Swapping residues in a nanobody against Fe2+ transport system protein A

Target, from Bacillota (possibly one domain of the protein): MNKSSQIISSCDMTRRQEGVVAELATDNGSILRKLMSMGILPGTRIKLIQKFPSYVFQVGYTQVAVDREIASVISVNV

Starting nanobody: QVQLQESGGGLVQAGGSLRLSCAASGSTFGIVTMGWYRQAPGKQREFVAISVERDTFYAGSVKGRFTISRDNAKNTVYLQMNSLEPEDTAVYYCNVRTRRGLYWGQGTQVTVSA

A model of the two together, with the target as the first chain:
């Protein structure tokens, strides 16, 4: 059983990998508001569904799609 | 460098209220977010609330009970905590993001007794 925790960009998750959002690593207020309004907040569990053509994450009961620029600011504890 | 000073913690009975304050000083130009996190003994630090410009976002466990607000003239963020429950017992940390980085306060203890 793997007990190590690691902070990675959500862009580096593998398909079906789950993690908990650690932080949103940007000083861009518009990006922060967009992500948080989609329910992507520190402490939220997300699962990577798809990387191409866009990043799709399962967040609770919904799926959300973002481009790579937005996905790259999501730091995830896996 | 940004220095953060939290205040307002203490002991309160369940159902009670507290208001936390966090004043930012130093190189405070360009503050992007101000927010609150908390850590209970033996648990990981968890997000509580954040102010991004004029928008606010809350953890589900505190939504409706806690209100974050900012006074930009004083570079101060507040957390009004109502309907407190024993599960809210934790050290509460202020957090500020600027273009230069992410800064944390030293924390203030909130203890909610049954």
């Amino acid at each position: 059983m793997n007990k190590s925790s690691q902070i990675i960009s959500s862009c580096d998750m593998t398909r079906r990998q789950e993690g908990v959002v650690a932080e949103l690593a940007t000083d861009n207020g518009s990006i922060l508001r967009k992500l948080m309004s989609m329910g992507i907040l520190p402490g939220t569990r997300i699962k990577l569904i798809q990387k191409f053509p866009s990043y799709v994450f399962q967040v609770g009961y919904t799926q959300v799609a973002v481009d790579r620029e937005i996905a790259s600011v999501i730091s995830v504890n896996v | 460098q940004v220095q953060l000073q939290e205040s307002g913690g203490g002991l309160v009975q369940a159902g009670g209220s507290l208001r936390l304050s966090c004043a930012a000083s130093g190189s405070t130009f360009g503050i992007v977010t101000m927010g609150w996190y908390r850590q209970a003994p033996g648990k990981q630090r968890e997000f509580v609330a954040i102010s991004v410009e004029r928008d606010t976002f809350y953890a589900g466990s505190v939504k409706g009970r806690f209100t974050i607000s900012r006074d930009n003239a004083k570079n101060t963020v507040y957390l009004q905590m109502n309907s407190l429950e024993p599960e809210d017992t934790a050290v509460y940390y202020c957090n500020v993001r600027t273009r230069r980085g992410l800064y944390w306060g030293q924390g203030t203890q909130v203890t909610v007794s049954a």

The site on the target comprises Gly29, Ser30, Leu32, Arg33, Met36 and Ser37 on a helical surface, strand residues Glu23 and Leu24, and loop residues Thr26, Asp27, Leu41 and Pro42. Nothing here is measured at the bench: structures and effects on binding are all model predictions.

Each candidate makes swaps in the binder and is compared with the running best, initially the starting nanobody. Numbering is sequential along each chain and follows no antibody scheme.

1. Q: In CDR3, Arg97 forms a salt bridge with target Glu23, hydrogen-bonds to the Thr26 backbone and touches Asp27, while binder Thr98 and Leu102 graze the site. What does p.Arg97Lys/p.Thr98Asp/p.Leu102Tyr do? A: Predicted binding is weaker. Lys97 bonds to the target's Leu24 and Thr26 backbone, and Tyr102 meets target Glu23 and Pro42, but the salt bridge and some packing elsewhere disappear. Those losses, or an added acid near target Asp27, may be responsible.

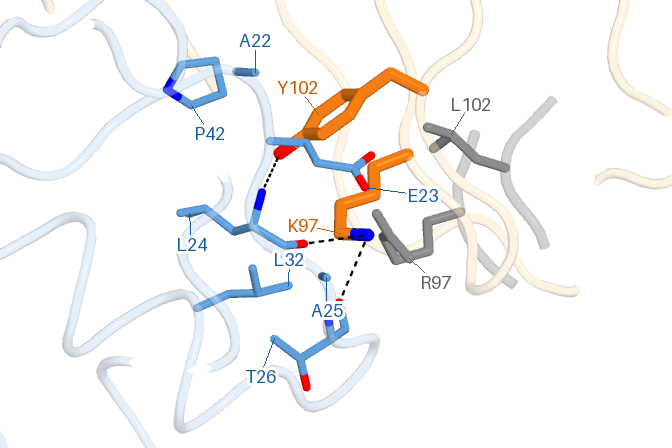
The swaps p.Arg97Lys/p.Leu102Tyr near target Glu23, Leu24, Thr26 and Pro42, with old side chains gray, new ones orange and target residues blue. Dashes in these pictures mark polar contacts in a single prediction; the description keeps to bonds found in a majority of the models.

2. Q: Asp55 in CDR2 pairs with the charge of target Arg33, and Arg99 in CDR3 skims target Asp27. How does p.Asp55Gln/p.Arg99Lys fare? A: It is predicted to be neutral and is not kept. Gln55 replaces the salt bridge with a hydrogen bond, while Lys99 takes over packing against Asp27 from binder Arg97. These exchanges may roughly cancel.

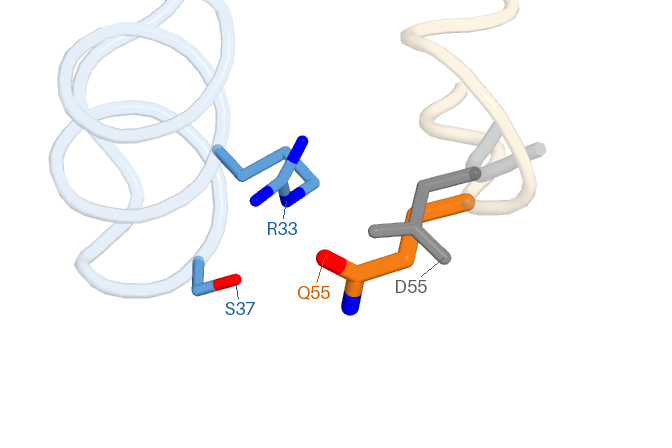
The swap p.Asp55Gln beside target Arg33 and Ser37.

3. Q: Binder Phe29 and Arg54 have no lasting target contact, whereas Asp55 bridges to target Arg33. What comes of p.Phe29Ser/p.Arg54Gly/p.Asp55Gln? A: It scores above the start and becomes the running best. Gln55 rests against Arg33, binder Glu53 gains contact with target Gly29, and the other swapped positions still lack steady partners. Removing a positive charge near Arg33 might help, but no swap is isolated.

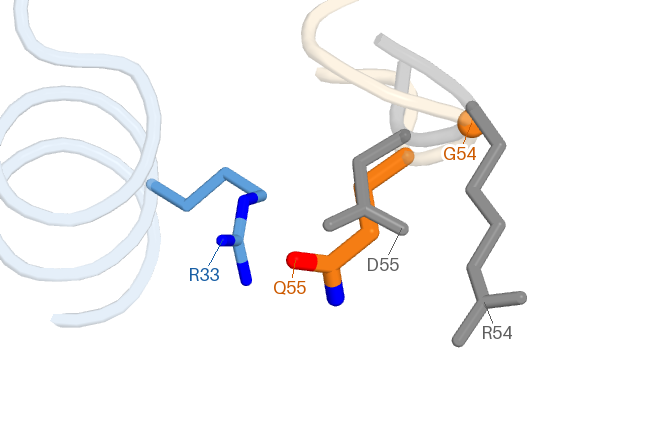
The swaps p.Arg54Gly/p.Asp55Gln with target Arg33.

4. Q: Val52 in CDR2 nestles against target Gly29, Leu32, Arg33 and Met36, and Arg99 brushes target Asp27. What happens with p.Val52Trp/p.Arg99Asn? A: It scores far below the running best. The model cannot place the binder reliably, so new contacts are unknown. Tryptophan is plausibly too bulky this close to the helix.

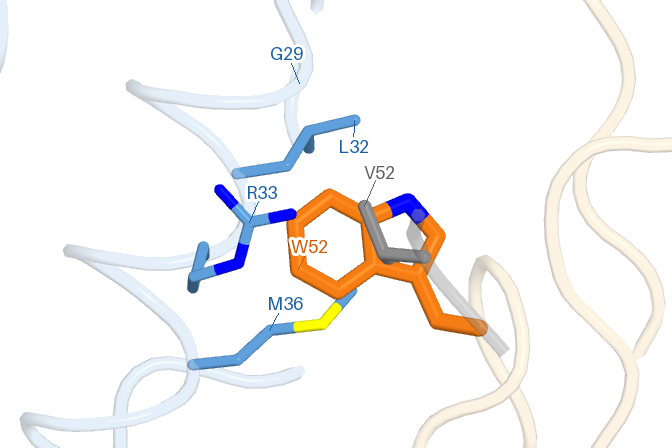
The swap p.Val52Trp among target Gly29, Leu32, Arg33 and Met36.

5. Q: What about p.Ile50Val/p.Thr98Val, where CDR2's Ile50 leans on target Met36 and Thr98 just reaches target Asp27? A: The pair is predicted to be beneficial and is carried forward. Both valines keep those contacts. Binder Glu53 now touches target Ser30 and bonds to its backbone, although Val52 loses target Leu32 and Met36, and binder Arg97 loses its salt bridge. A small, favorable shift in seating could explain this.

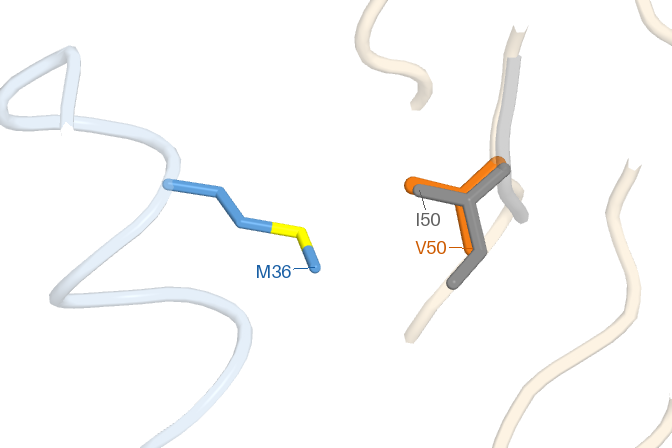
The swap p.Ile50Val next to target Met36.

6. Q: Glu53 in CDR2 touches target Gly29, bonds to the Ser30 backbone and bridges to Arg33, which binder Gln55 also contacts. What does p.Glu53His/p.Gln55Asp bring? A: It scores below the running best. Asp55 regains its salt bridge, but His53 retains only Gly29. A bridge from position 55 apparently does not make up for what Glu53 provides.

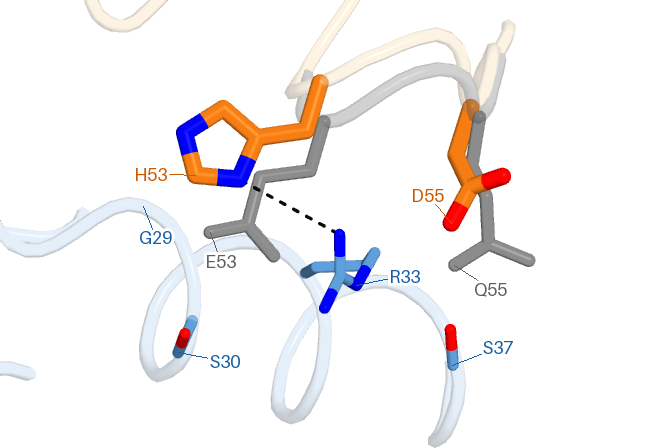
The swaps p.Glu53His/p.Gln55Asp with target Gly29, Ser30, Arg33 and Ser37.

7. Q: With Glu53 engaging target Gly29, Ser30 and Arg33, and Arg97 bonded to the backbone of target Thr26, how does p.Glu53Ile/p.Arg97Glu compare? A: Predicted binding is much weaker, and no dependable complex emerges. Isoleucine cannot make glutamate's polar bonds, and Glu97 would bring negative charge toward target Glu23 and Asp27. Either could be costly.

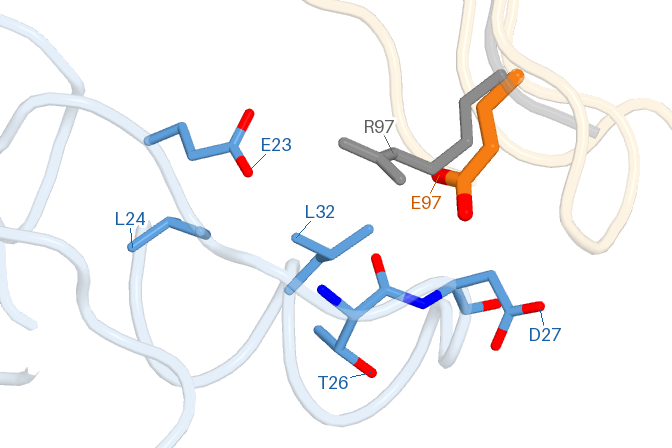
The swap p.Arg97Glu, overlaid on the earlier design's pose, near target Glu23, Leu24, Thr26 and Asp27.

8. Q: Binder Val98 and Arg99 both lie at the fringe of target Asp27. What is the effect of p.Val98Leu/p.Arg99Ser? A: It is predicted to be deleterious. The new residues touch Asp27 just as lightly, so the contacts do not explain the decline.

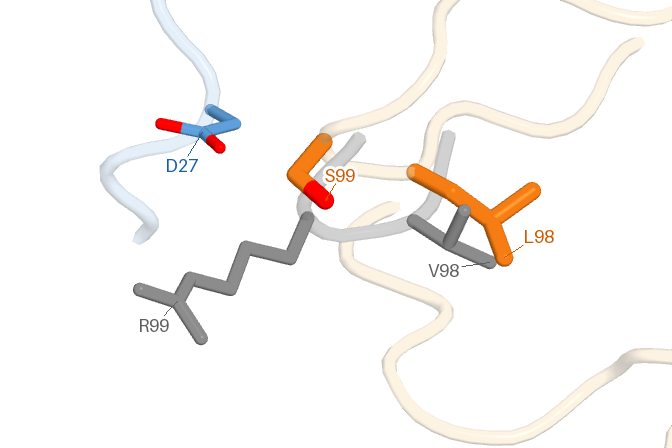
The swaps p.Val98Leu/p.Arg99Ser beside target Asp27.

9. Q: Gln55 lies against target Arg33, and Arg99 grazes target Asp27. Where does p.Gln55Glu/p.Arg99Ile land? A: Predicted binding is stronger, making this the running best. Glu55 adds a salt bridge to Arg33 alongside that of binder Glu53, and Ile99 settles against Asp27. Charge pairing and closer packing may both contribute.

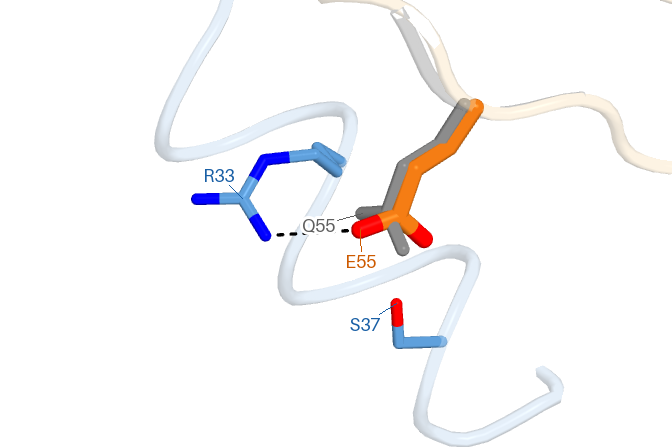
The swap p.Gln55Glu with target Arg33 and Ser37.

10. Q: Val32 in CDR1 lightly meets target Asp27, Gly29 and Leu32, while Val50 contacts target Met36 and Ile99 target Asp27. What follows from p.Val32Leu/p.Val50Ile/p.Ile99Leu? A: The set is predicted to be strongly deleterious, leaving the binder's placement uncertain. Earlier designs accommodate Ile50, so suspicion falls more on the altered shapes at binder positions 32 and 99.

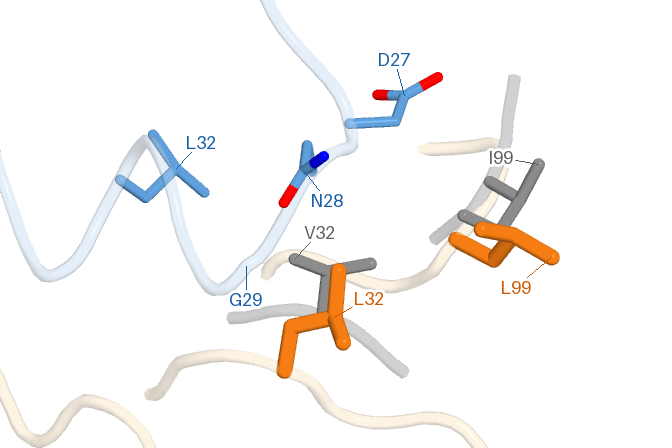
The swaps p.Val32Leu/p.Ile99Leu near target Asp27, Asn28, Gly29 and Leu32.

11. Q: Binder Glu53 and Glu55 both bridge to target Arg33, and Glu53 also bonds to target Ser30. How does p.Glu53Pro/p.Glu55Gln do? A: It scores far below the running best, with no trustworthy bound structure. Both negative charges are gone, and proline may also distort the loop.

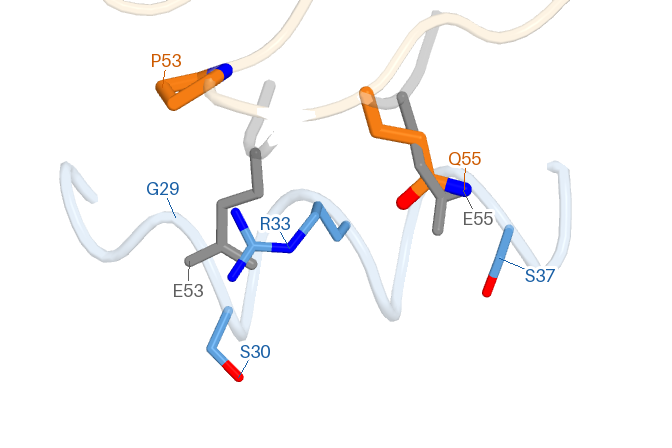
The swaps p.Glu53Pro/p.Glu55Gln facing target Gly29, Ser30, Arg33 and Ser37.

12. Q: Phe57 in CDR2 covers target Arg33, Met36, Ser37 and Leu41, while CDR3's Arg100 makes a backbone hydrogen bond to target Asp27. What does p.Phe57Gly/p.Arg100Tyr do? A: Predicted binding is far weaker, and the model finds no convincing arrangement. Removing the ring probably leaves a largely hydrophobic patch uncovered, though Tyr100 may share the blame.

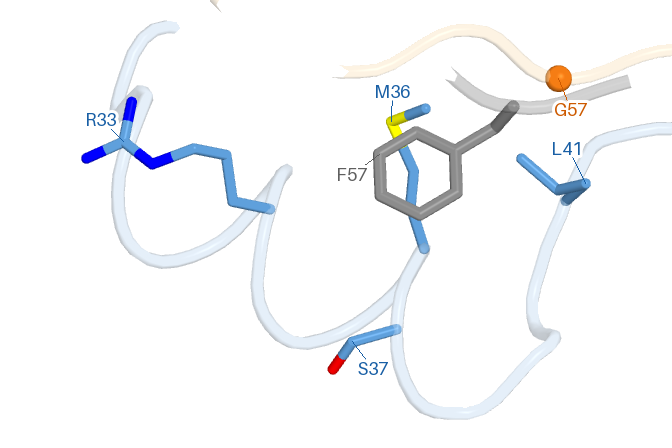
The swap p.Phe57Gly by target Arg33, Met36, Ser37 and Leu41.

13. Q: And p.Phe57Tyr/p.Val98Ala, which adds a hydroxyl to that same ring and shortens a residue brushing target Asp27? A: It is predicted to be strongly deleterious. Tyr57 bonds to the target's Arg33 backbone but loses Leu41, and Ala98 has no steady partner. Binder Glu53 lets go of target Ser30, although Arg97 regains its bridge to target Glu23. The hydroxyl may nudge CDR2 out of position.

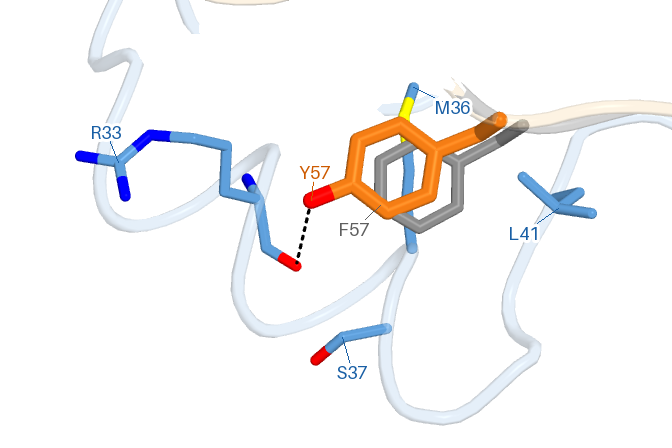
The swap p.Phe57Tyr with target Arg33, Met36, Ser37 and Leu41.

14. Q: Glu53 bonds to target Ser30 and Arg33, and CDR2's Tyr58 hardly reaches target Leu41. What results from p.Glu53Gln/p.Tyr58Phe? A: It scores about level with the running best, which stays. Gln53 touches target Gly29 and hydrogen-bonds to Ser30 and Arg33, while Phe58 remains peripheral. This suggests that reach and hydrogen bonding matter more at position 53 than charge itself.

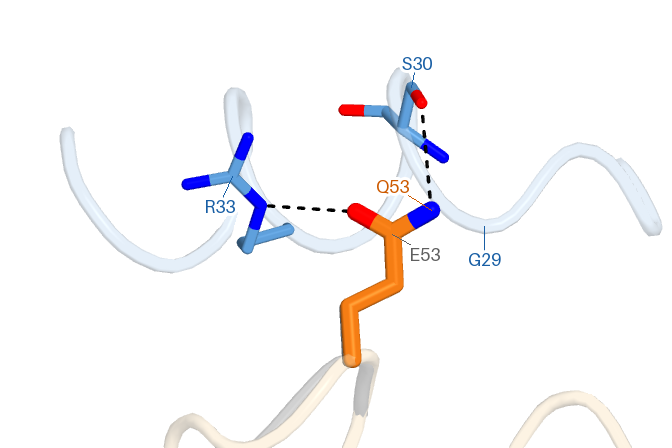
The swap p.Glu53Gln beside target Gly29, Ser30 and Arg33.

15. Q: What if p.Glu53Ser/p.Glu55His replaces both glutamates paired with target Arg33, the first of which also contacts target Gly29 and Ser30? A: Predicted binding is much weaker. Both new residues touch Arg33, and Ser53 hydrogen-bonds to it, but the salt bridges vanish. Serine also loses Gly29 and Ser30, probably because it is too short.

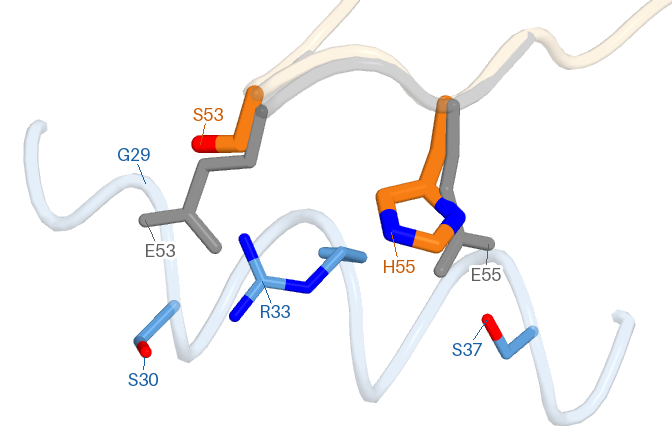
The swaps p.Glu53Ser/p.Glu55His near target Gly29, Ser30, Arg33 and Ser37.

16. Q: Binder Val32 and Thr33 in CDR1 skim target Leu32, while Glu53 spans target Gly29, Ser30 and Arg33. How does p.Val32Thr/p.Thr33Ser/p.Glu53Ser fare? A: It scores far below the running best. Both CDR1 residues lose Leu32, Ser53 merely rests on Arg33, and binder Arg97 and Ile99 stop packing against target Asp27. The missing bonds at position 53 likely contribute, perhaps along with a CDR1 shift.

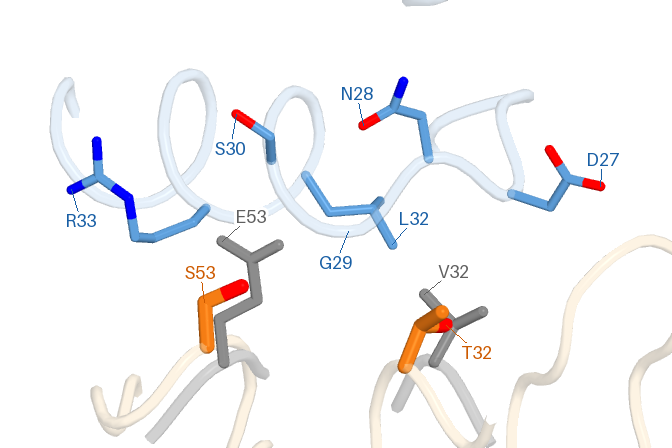
The swaps p.Val32Thr/p.Glu53Ser among target Asp27, Gly29, Ser30, Leu32 and Arg33.

17. Q: Val32 grazes target Asp27, Ile99 sits against it, and Phe57 lies across the target's Met36 and Leu41 patch. What comes of p.Val32Asn/p.Phe57Trp/p.Ile99Tyr? A: The combination is predicted to be strongly deleterious, and its bound geometry is unresolved. Larger rings may crowd the interface, or asparagine may suit valine's place poorly.

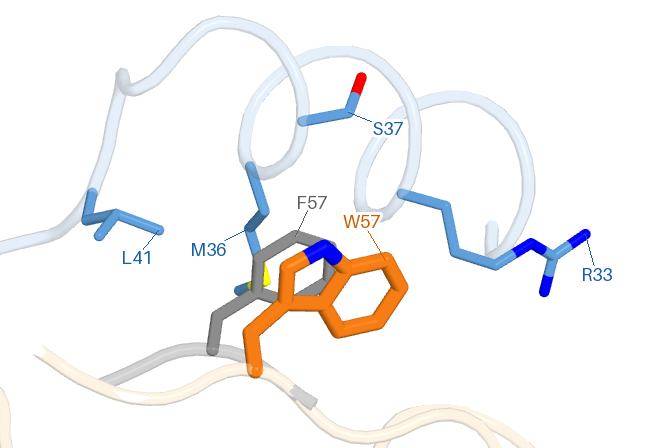
The swap p.Phe57Trp next to target Arg33, Met36, Ser37 and Leu41.

18. Q: Glu55 bridges to target Arg33 and Ile99 contacts target Asp27. What happens when p.Glu55Asp/p.Ile99Arg restores their starting residues? A: Predicted binding is weaker. Asp55 keeps the bridge, but Arg99 only brushes Asp27, and binder Glu53 loses target Ser30. The shorter acid may tug CDR2 aside, or the looser contact at position 99 may matter.

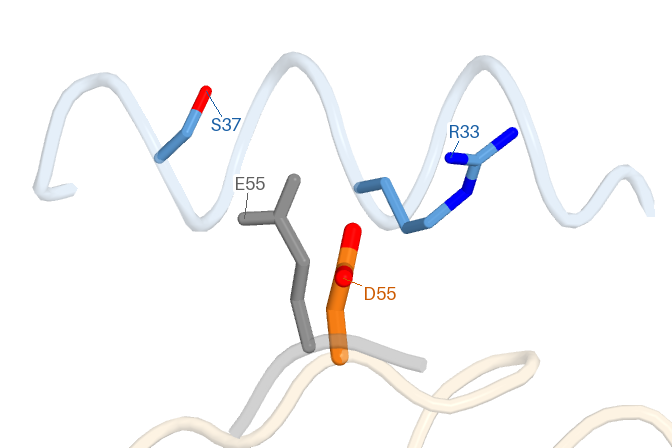
The swap p.Glu55Asp beside target Arg33 and Ser37.

The overall best is candidate 9, whose predicted binding is far stronger than that of the start. It carries p.Phe29Ser/p.Ile50Val/p.Arg54Gly/p.Asp55Glu/p.Thr98Val/p.Arg99Ile.

Final nanobody: QVQLQESGGGLVQAGGSLRLSCAASGSTSGIVTMGWYRQAPGKQREFVAVSVEGETFYAGSVKGRFTISRDNAKNTVYLQMNSLEPEDTAVYYCNVRVIRGLYWGQGTQVTVSA

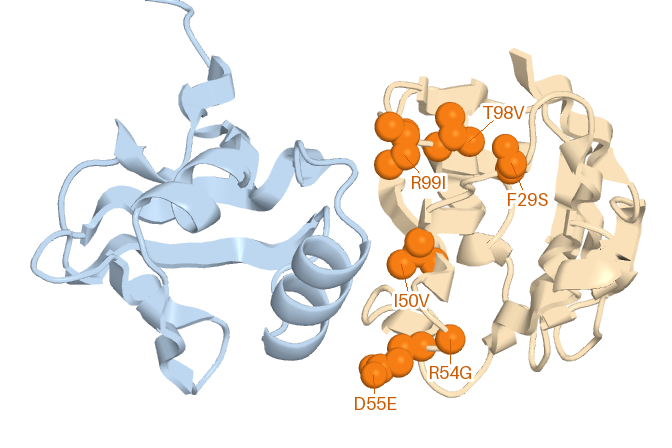
The whole final complex, with the target pale blue, the binder pale orange and side chains that differ from the start as orange spheres.

The predictions favor a binder whose CDR2 meets target Arg33 with long polar side chains: glutamate at 55, and glutamate or glutamine at 53, where it also reaches target Ser30. Alongside, they favor nonpolar packing, with Val50 on target Met36, Val52 on target Gly29 and Arg33, and Phe57 across target Arg33, Met36, Ser37 and Leu41. Framework Phe47, never swapped, covers target Leu41 and Pro42. In CDR3, Arg97 bonds to the target's Leu24 and Thr26 backbone, while Ile99 and a backbone hydrogen bond from Arg100 engage target Asp27.

The predictions disfavor bulk at binder position 52, short or nonpolar residues or histidine at 53, glycine or larger rings at 57, an acid at 97, and replacing Val32. Every candidate combines swaps, so each of these single-position preferences remains an inference.